# Nanobody mutations against the RNase III domain of Mesoplasma florum ribonuclease 3

Target, the RNase III domain of *Mesoplasma florum* ribonuclease 3: MHEFFENFGIKINDSKIFSTALTHNSYANETKTKETYQRLEFLGDAVLQMYVSKFLYLNFTNAPEGKLTKTRSDIVRQETLSEIAKMIDLGKIIRLGQGEIKSKGYEKPSILSDVYEAVTAAIYLDQT

Starting nanobody, numbered sequentially along the chain: QVQLQESGGGLVQAGGSLRLSCAASGSISSYYDITWYRQAPGKQREWVATMIVRDIILYASSVEGRFTLSRDNAKNTVYLQMNSLKPEDTAVYYCNLIVRGRHYWGQGTQVTVSS

Computed backbone of the complex, before any changes:
């Protein structure tokens, strides 16, 4: 976990929130762990929307609002986020239950996208 | 480690075209976000275009419709086709590759557009 984030220039201050962001329900069910990534995913969606909106606003100064909205939706959707997550090898550090590992949950777009958003929230909270 | 080499810059008259290349070498994972920046003398570095996963391509308003970003994955090379060039496009153009949060920069290629 720490090594993964240090490779991206992120120094973890609160390792518990990052562990929560990386914990899928299947792992929590098998280990009786209560904290999973879903609440962080909820926050992470908003954080990601805000940062992408800021980038588009500042750099697309002549674009009408409709184009900004469409471009943002193309960036912050499951298909896009899951491909980003695959490219950074995020699936390697997701905590999954044994059944989910057998079904290759670490490659599933829905899990990858959800964890990407949860990690976004963890970074936001830990760095602010 | 990743090494980037830009090429294709030069002197061109207004209205002309150039194609810049950014060739990546070294151990590259399947990942890369590729961004072109430019910097004119005495100015801050300016974002030009970004290609992200699934070939989502974003252009700065000042270049949209004139510049086209493309990728040849087999050659690990990214191209910036620049058409309808203006004197305001004069700058050193830099290719930036982001791999696992680390930025890799080339040395830049000079583009000069005469009026």
């Amino acid at each position: 976990m720490h090594e993964f984030f240090e490779n991206f220039g992120i120094k973890i201050n609160d390792s518990k929130i990052f562990s929560t962001a990386l914990t899928h329900n299947s792992y929590a069910n098998e280990t009786k762990t209560k904290e999973t990534y879903q609440r962080l995913e909820f926050l992470g969606d908003a954080v990601l929307q805000m940062y992408v909106s800021k980038f588009l606003y500042l750099n697309f100064t002549n674009a009408p609002e409709g184009k900004l909205t469409k471009t943002r939706s193309d960036i912050v959707r499951q298909e896009t986020l899951s491909e980003i997550a695959k490219m950074i090898d995020l699936g390697k550090i997701i905590r999954l239950g044994q059944g989910e590992i057998k079904s290759k949950g670490y490659e599933k777009p829905s899990i990858l996208s959800d964890v990407y958003e949860a990690v976004t929230a963890a970074i936001y909270l830990d760095q602010t | 480690q990743v090494q980037l080499q830009e090429s294709g810059g030069g002197l061109v008259q207004a209205g002309g075209s150039l194609r810049l290349s950014c060739a990546a070498s070294g151990s590259i994972s399947s990942y890369y976000d590729i961004t072109w920046y430019r910097q004119a003398p005495g100015k801050q570095r300016e974002w030009v275009a970004t290609m992200i996963v699934r070939d989502i391509i974003l252009y700065a308003s000042s270049v949209e419709g004139r510049f086209t970003l493309s990728r040849d994955n087999a050659k690990n090379t990214v191209y910036l086709q620049m058409n309808s060039l203006k004197p305001e496009d004069t700058a050193v153009y830099y290719c930036n590759l982001i791999v696992r949060g680390r930025h890799y920069w080339g040395q830049g290629t000079q583009v000069t557009v005469s009026s």

All structures and outcomes here were computed, and none was measured in an assay.

## Arg54Glu

Under the Arg54Glu variant, interaction with the target was predicted to be disfavoured. In the binder's CDR2, Arg54 had lain against target Glu79, Thr80 and Glu83, forming a salt bridge with Glu79 despite the like charge of target Arg77 nearby. With glutamate, no reliable pose emerged, plausibly because another negative charge was repelled by this acidic patch.

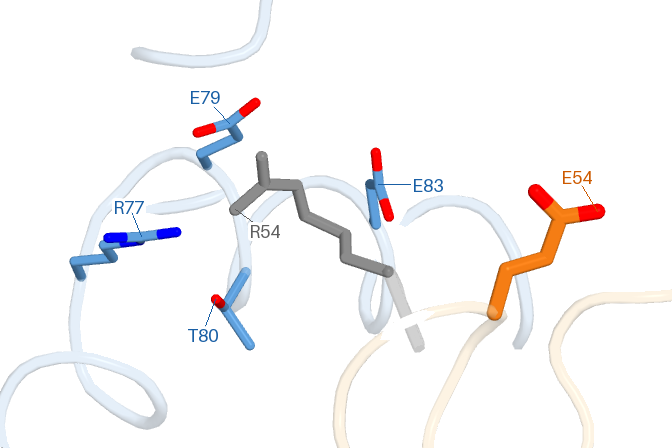
Arg54Glu laid onto the earlier pose, with the old side chain gray, the new one orange, and target Arg77, Glu79, Thr80 and Glu83 blue. Dashes in these pictures mark polar contacts in a single prediction; the text counts only contacts that most of the models share.

## Asp33Ser

Once Asp33Ser was made, the predicted interaction was strengthened, and the mutation was carried forward. Neither residue at this CDR1 position touched the target consistently, but neighbouring binder Tyr32 gained contact with target Ile84. Removing a charge may have helped the loop settle against that nonpolar surface.

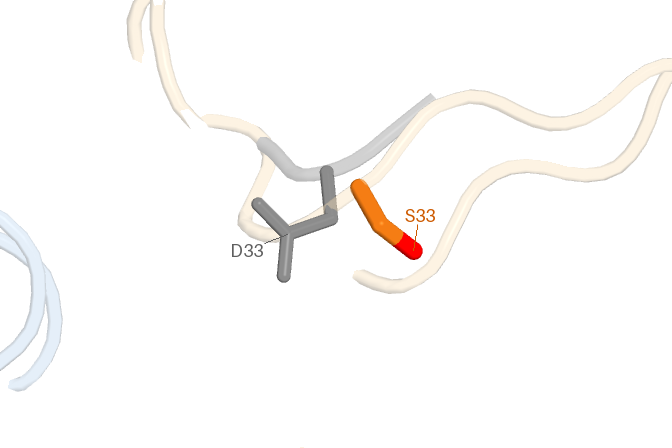
Asp33Ser, with no target residue close enough to be drawn.

## Val53Phe + Leu58Ser

The computed verdict on Val53Phe + Leu58Ser was inconsequential, and the pair was set aside. In CDR2, Val53 had rested on target Glu83, Ile84 and Met87, whereas phenylalanine kept only Ile84. Binder Leu58 had covered target Phe60 and Ile75, whereas serine only grazed Lys67 and Thr71. The pose also changed, so the tie did not show that either substitution suited the original arrangement.

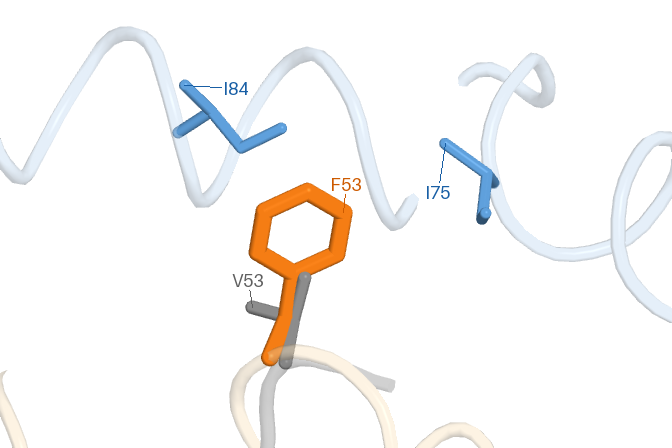
Val53Phe near target Ile75 and Ile84, with the old binder laid onto the new pose.

## Tyr32Phe

The Tyr32Phe variant was dropped, as it was predicted to bind worse. Tyrosine at this CDR1 position had leaned on target Ile84, and phenylalanine left the complex without a dependable pose. Only a hydroxyl was removed, and the old contact did not explain why that mattered.

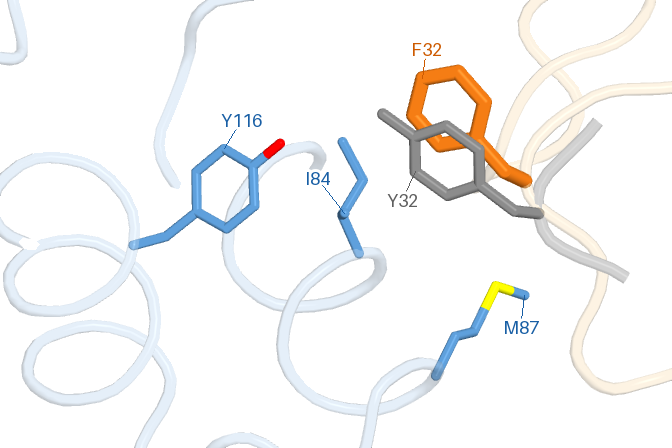
Tyr32Phe with target Ile84, Met87 and Tyr116.

## Tyr31Pro

It seemed that Tyr31Pro left predicted affinity higher, and it joined the best design so far. Tyr31 in CDR1 had only brushed target Met87, while proline nestled against Glu83, Lys86 and Met87. Binder Tyr32 left target Ile84, but CDR3 engaged: Ile98 met target Met87, and Arg100 and Gly101 formed backbone-to-backbone hydrogen bonds with it. A compact, rigid ring probably let both loops sit closer to this helix.

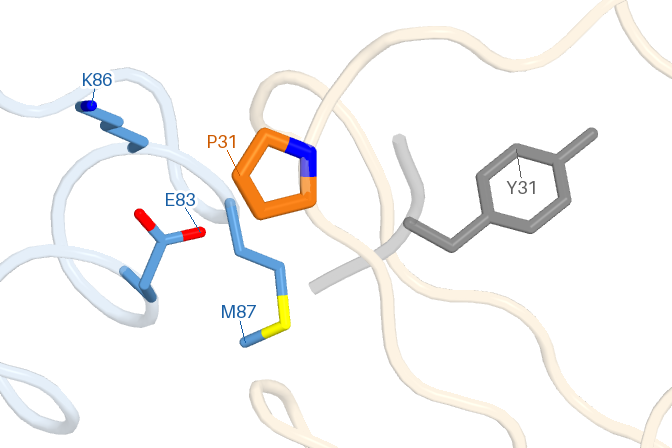
Tyr31Pro near target Glu83, Lys86 and Met87, with the old binder laid onto the new pose.

## Pro31Asp

The outcome of Pro31Asp was a large predicted loss of binding. Proline's fit against target Glu83, Lys86 and Met87 gave way to an uncertain pose. Aspartate might have paired with Lys86, but it also brought negative charge toward Glu83 and removed the ring's rigidity, either of which could have cost more.

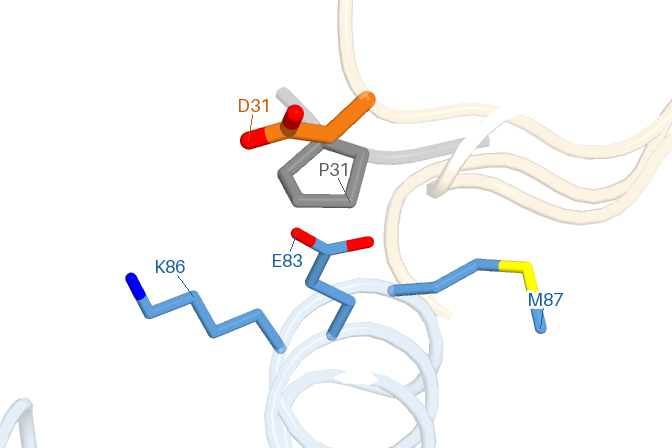
Pro31Asp with target Glu83, Lys86 and Met87.

## Val99Lys

Under Val99Lys, the modelled interaction was disfavoured. Both residues at this CDR3 position made only marginal contact with target Met87. Elsewhere, binder Ser33 reached Met87, while binder Glu64 lost its salt bridge to target Lys67. That suggested a shift of the binder, though the local contacts offered no clear cause.

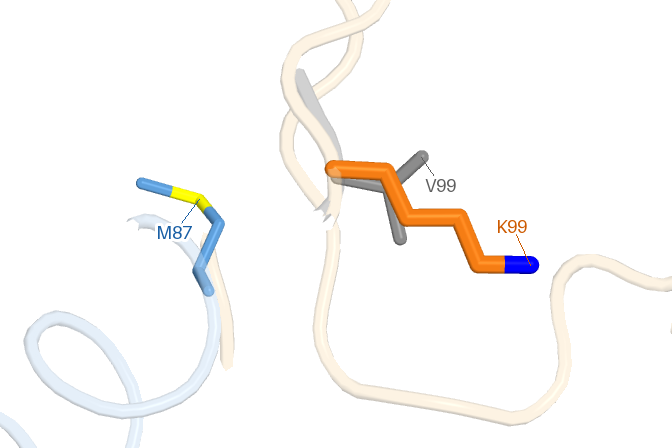
Val99Lys with target Met87.

## Tyr59Asn

With Tyr59Asn in place, the predicted interaction was strengthened, and the mutation was kept. The CDR2 tyrosine had skimmed target Asn59 and Phe60, whereas asparagine settled onto Phe60. Binder Leu58, Ser61 and Glu64 gained contacts with target Phe55, Asn59 and Phe60, respectively. Binder Trp47 left Phe60, and the salt bridge from binder Glu64 to target Lys67 was lost. The smaller side chain may have allowed a closer fit around the target's aromatic patch.

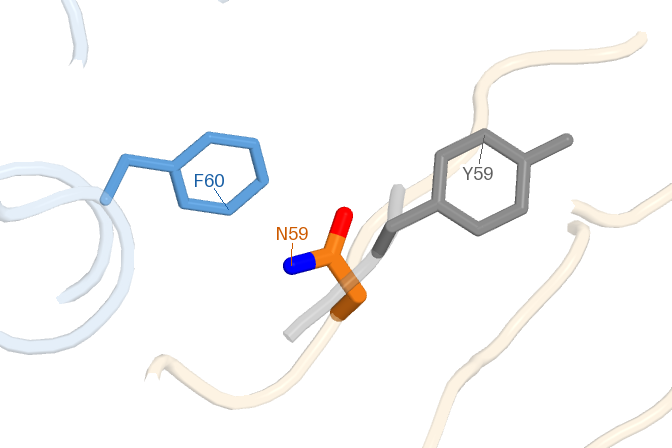
Tyr59Asn with target Phe60.

## Arg54Leu

The computed verdict on Arg54Leu was strongly detrimental. In the best design so far, Arg54 lay along target Glu79 and Thr80 and hydrogen-bonded to Thr80. With leucine, the binder found no convincing placement. A nonpolar side chain could supply neither that bond nor a positive charge, which likely mattered on this polar surface.

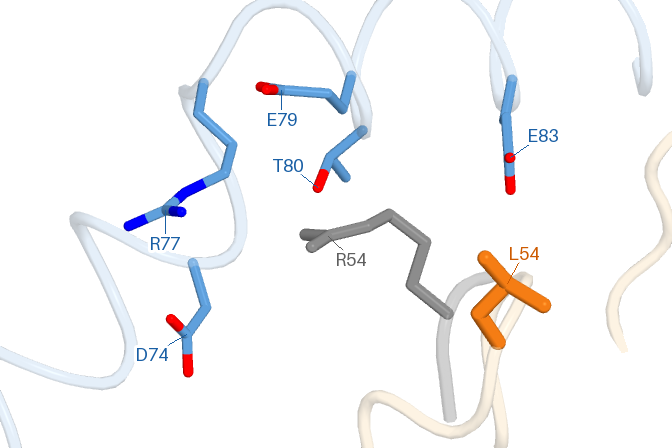
Arg54Leu laid onto the earlier pose, with target Asp74, Arg77, Glu79, Thr80 and Glu83.

## Ile56Leu

The Ile56Leu variant was expected to bind worse and was dropped. Both isomers contacted target Asp74 and Ile75 from CDR2, but the surroundings rearranged. Binder Arg54, Leu58 and Ser61 lost packing against target Thr80, Phe55 and Asn59, respectively. In exchange, binder Trp47 met target Phe60, Leu58 met Ile75, and Glu64 regained its salt bridge to Lys67. Isoleucine's branching near the backbone may have positioned the loop better.

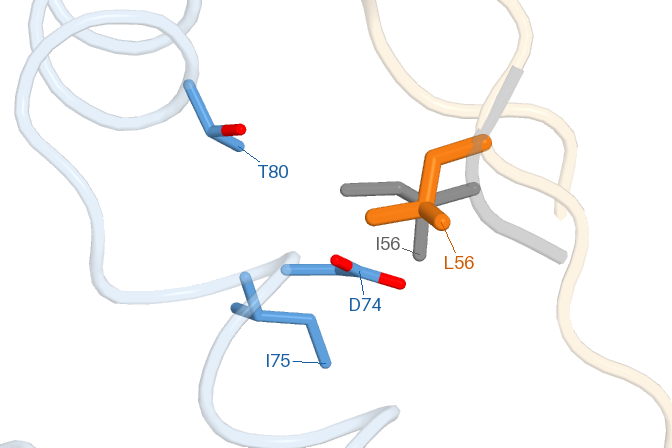
Ile56Leu with target Asp74, Ile75 and Thr80.

## Ser33Thr + Arg100Lys

Ser33Thr + Arg100Lys appeared to leave predicted affinity much lower. Threonine in CDR1 pressed more firmly on target Met87 than serine had, and lysine in CDR3 kept arginine's backbone hydrogen bond to Met87. Binder Ile52 gained target Ile84, but binder Arg54 lost its hydrogen bond to Thr80 and moved away from Arg77, while binder Ser61 left target Asn59. These distant changes may have contributed, but neither mutation could be blamed alone.

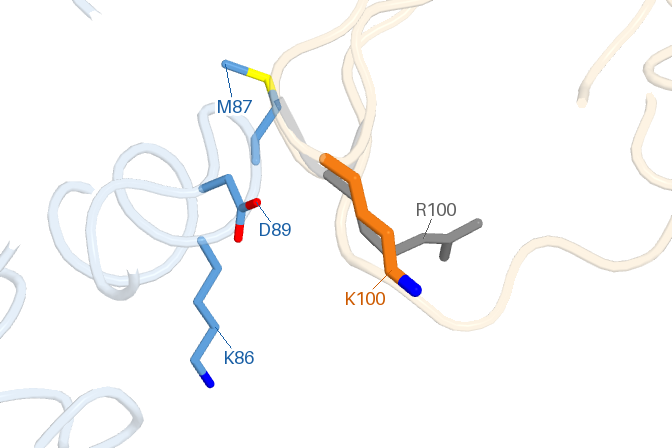
Arg100Lys with target Lys86, Met87 and Asp89.

## Arg54Ser + Val99Gly

The outcome of Arg54Ser + Val99Gly was a predicted loss of binding. Serine in CDR2 only grazed target Thr80 and Glu83, giving up arginine's packing and hydrogen bond. Glycine in CDR3, like valine, scarcely reached target Met87. Binder Ser61 and Glu64 lost contact with target Asn59 and Phe60, and binder Gly101 lost a backbone hydrogen bond to target Asn7. The decline was consistent with a need for arginine, although the pair did not isolate it.

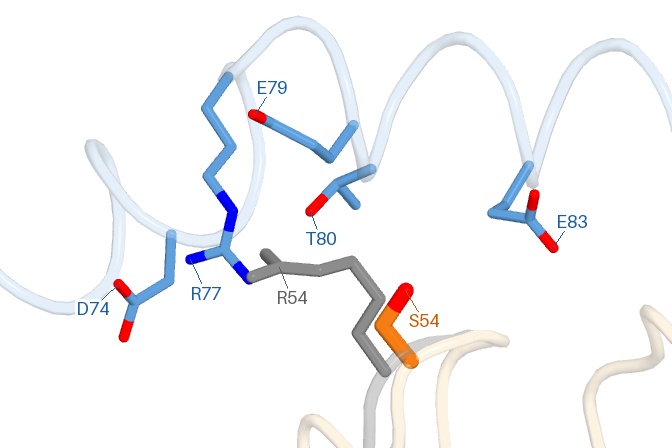
Arg54Ser with target Asp74, Arg77, Glu79, Thr80 and Glu83.

## Arg54Phe

Under Arg54Phe, the predicted interaction was heavily disfavoured. Arginine's contacts with target Glu79 and Thr80 were replaced by no credible pose. Bulk alone evidently did not suffice. Together with the other substitutions here, this pointed to a need for reach, positive charge and hydrogen-bond donors.

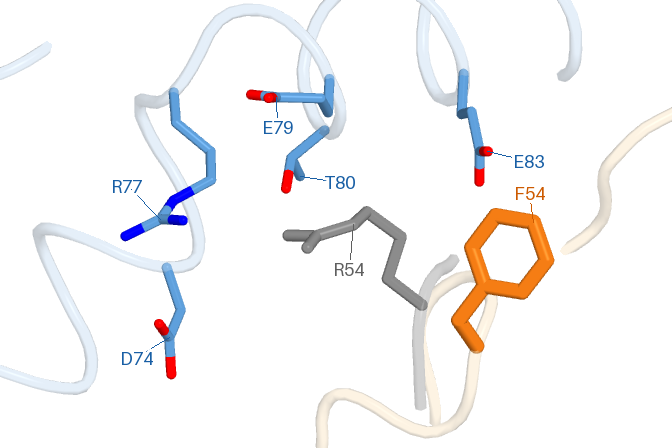
Arg54Phe laid onto the earlier pose, with target Asp74, Arg77, Glu79, Thr80 and Glu83.

## Ile52Leu + His103Thr

Once Ile52Leu + His103Thr was made, the modelled interaction was strengthened, and both mutations were retained. In CDR2, Ile52 had held no stable contact, and leucine lightly touched target Ile84. In CDR3, His103 had rested on target Phe8 and hydrogen-bonded to the Asn7 backbone, whereas threonine only brushed Phe8. Binder Leu58 gained target Ile75, while binder Glu64 left target Phe60 and binder Gly101 lost its bond to Asn7. These contacts did not readily explain the gain, and neither mutation could be credited separately.

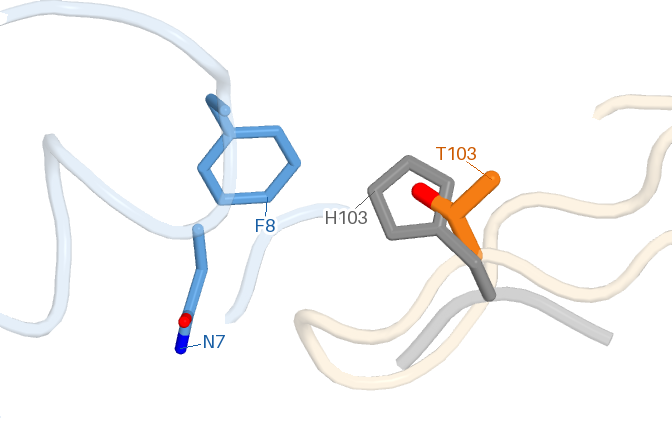
His103Thr with target Asn7 and Phe8.

## Ile98Val

The computed verdict on Ile98Val was inconsequential, so isoleucine stayed. Both side chains lay against target Met87 from CDR3, suggesting that the extra carbon added little.

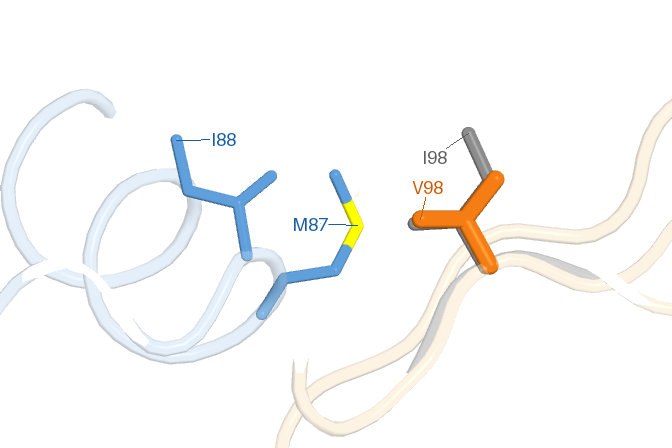
Ile98Val with target Met87 and Ile88.

## Tyr31Pro + Asp33Ser + Ile52Leu + Tyr59Asn + His103Thr

The best design overall carried these five mutations. It had a confidently modelled interface and was predicted to bind far better than the starting nanobody.

Final sequence: QVQLQESGGGLVQAGGSLRLSCAASGSISSPYSITWYRQAPGKQREWVATMLVRDIILNASSVEGRFTLSRDNAKNTVYLQMNSLKPEDTAVYYCNLIVRGRTYWGQGTQVTVSS

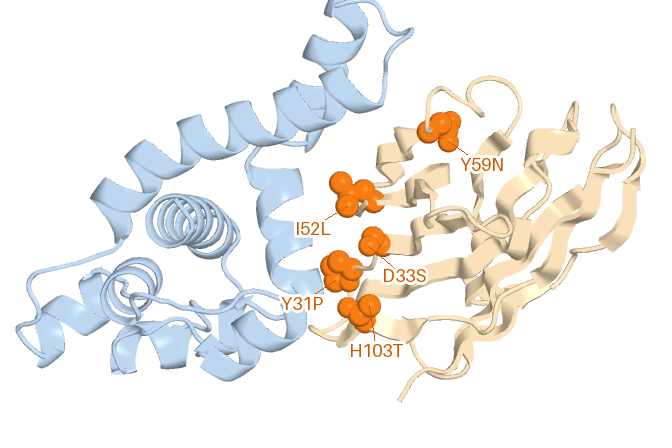
The whole final complex, with the target pale blue, the binder pale orange and side chains that differ from the start as orange spheres.

## What the predictions favoured for this target

At the target helix bearing Glu79, Thr80 and Glu83, the predictions favoured binder Arg54, hydrogen-bonded to Thr80. Farther along, they favoured compact Pro31 against target Glu83 and Lys86, and a branched nonpolar side chain at binder position 98, isoleucine or valine, against Met87. Binder Val53 covered target Ile84 and Met87, while the backbones of binder Arg100 and Gly101 bonded to Met87.

The rest of the final interface was largely nonpolar, with binder Ile56 at target Asp74, Ile75 and Thr80, Leu58 at Phe60 and Ile75, and Trp47 at Phe55, Asn59 and Phe60. Binder Ser61 added hydrogen bonds to target Asn59 and Thr61. The salt bridge from binder Glu64 to target Lys67 was present at the end but had not reliably tracked improvement. Smaller polar residues were preferred at binder positions 33 and 59, namely serine and asparagine.

The predictions argued against acidic residues at binder positions 31, 33 and 54, nonpolar replacements for Arg54, and lysine at 99. They also penalised the seemingly conservative Tyr32Phe and Ile56Leu and, as a pair, Ser33Thr + Arg100Lys.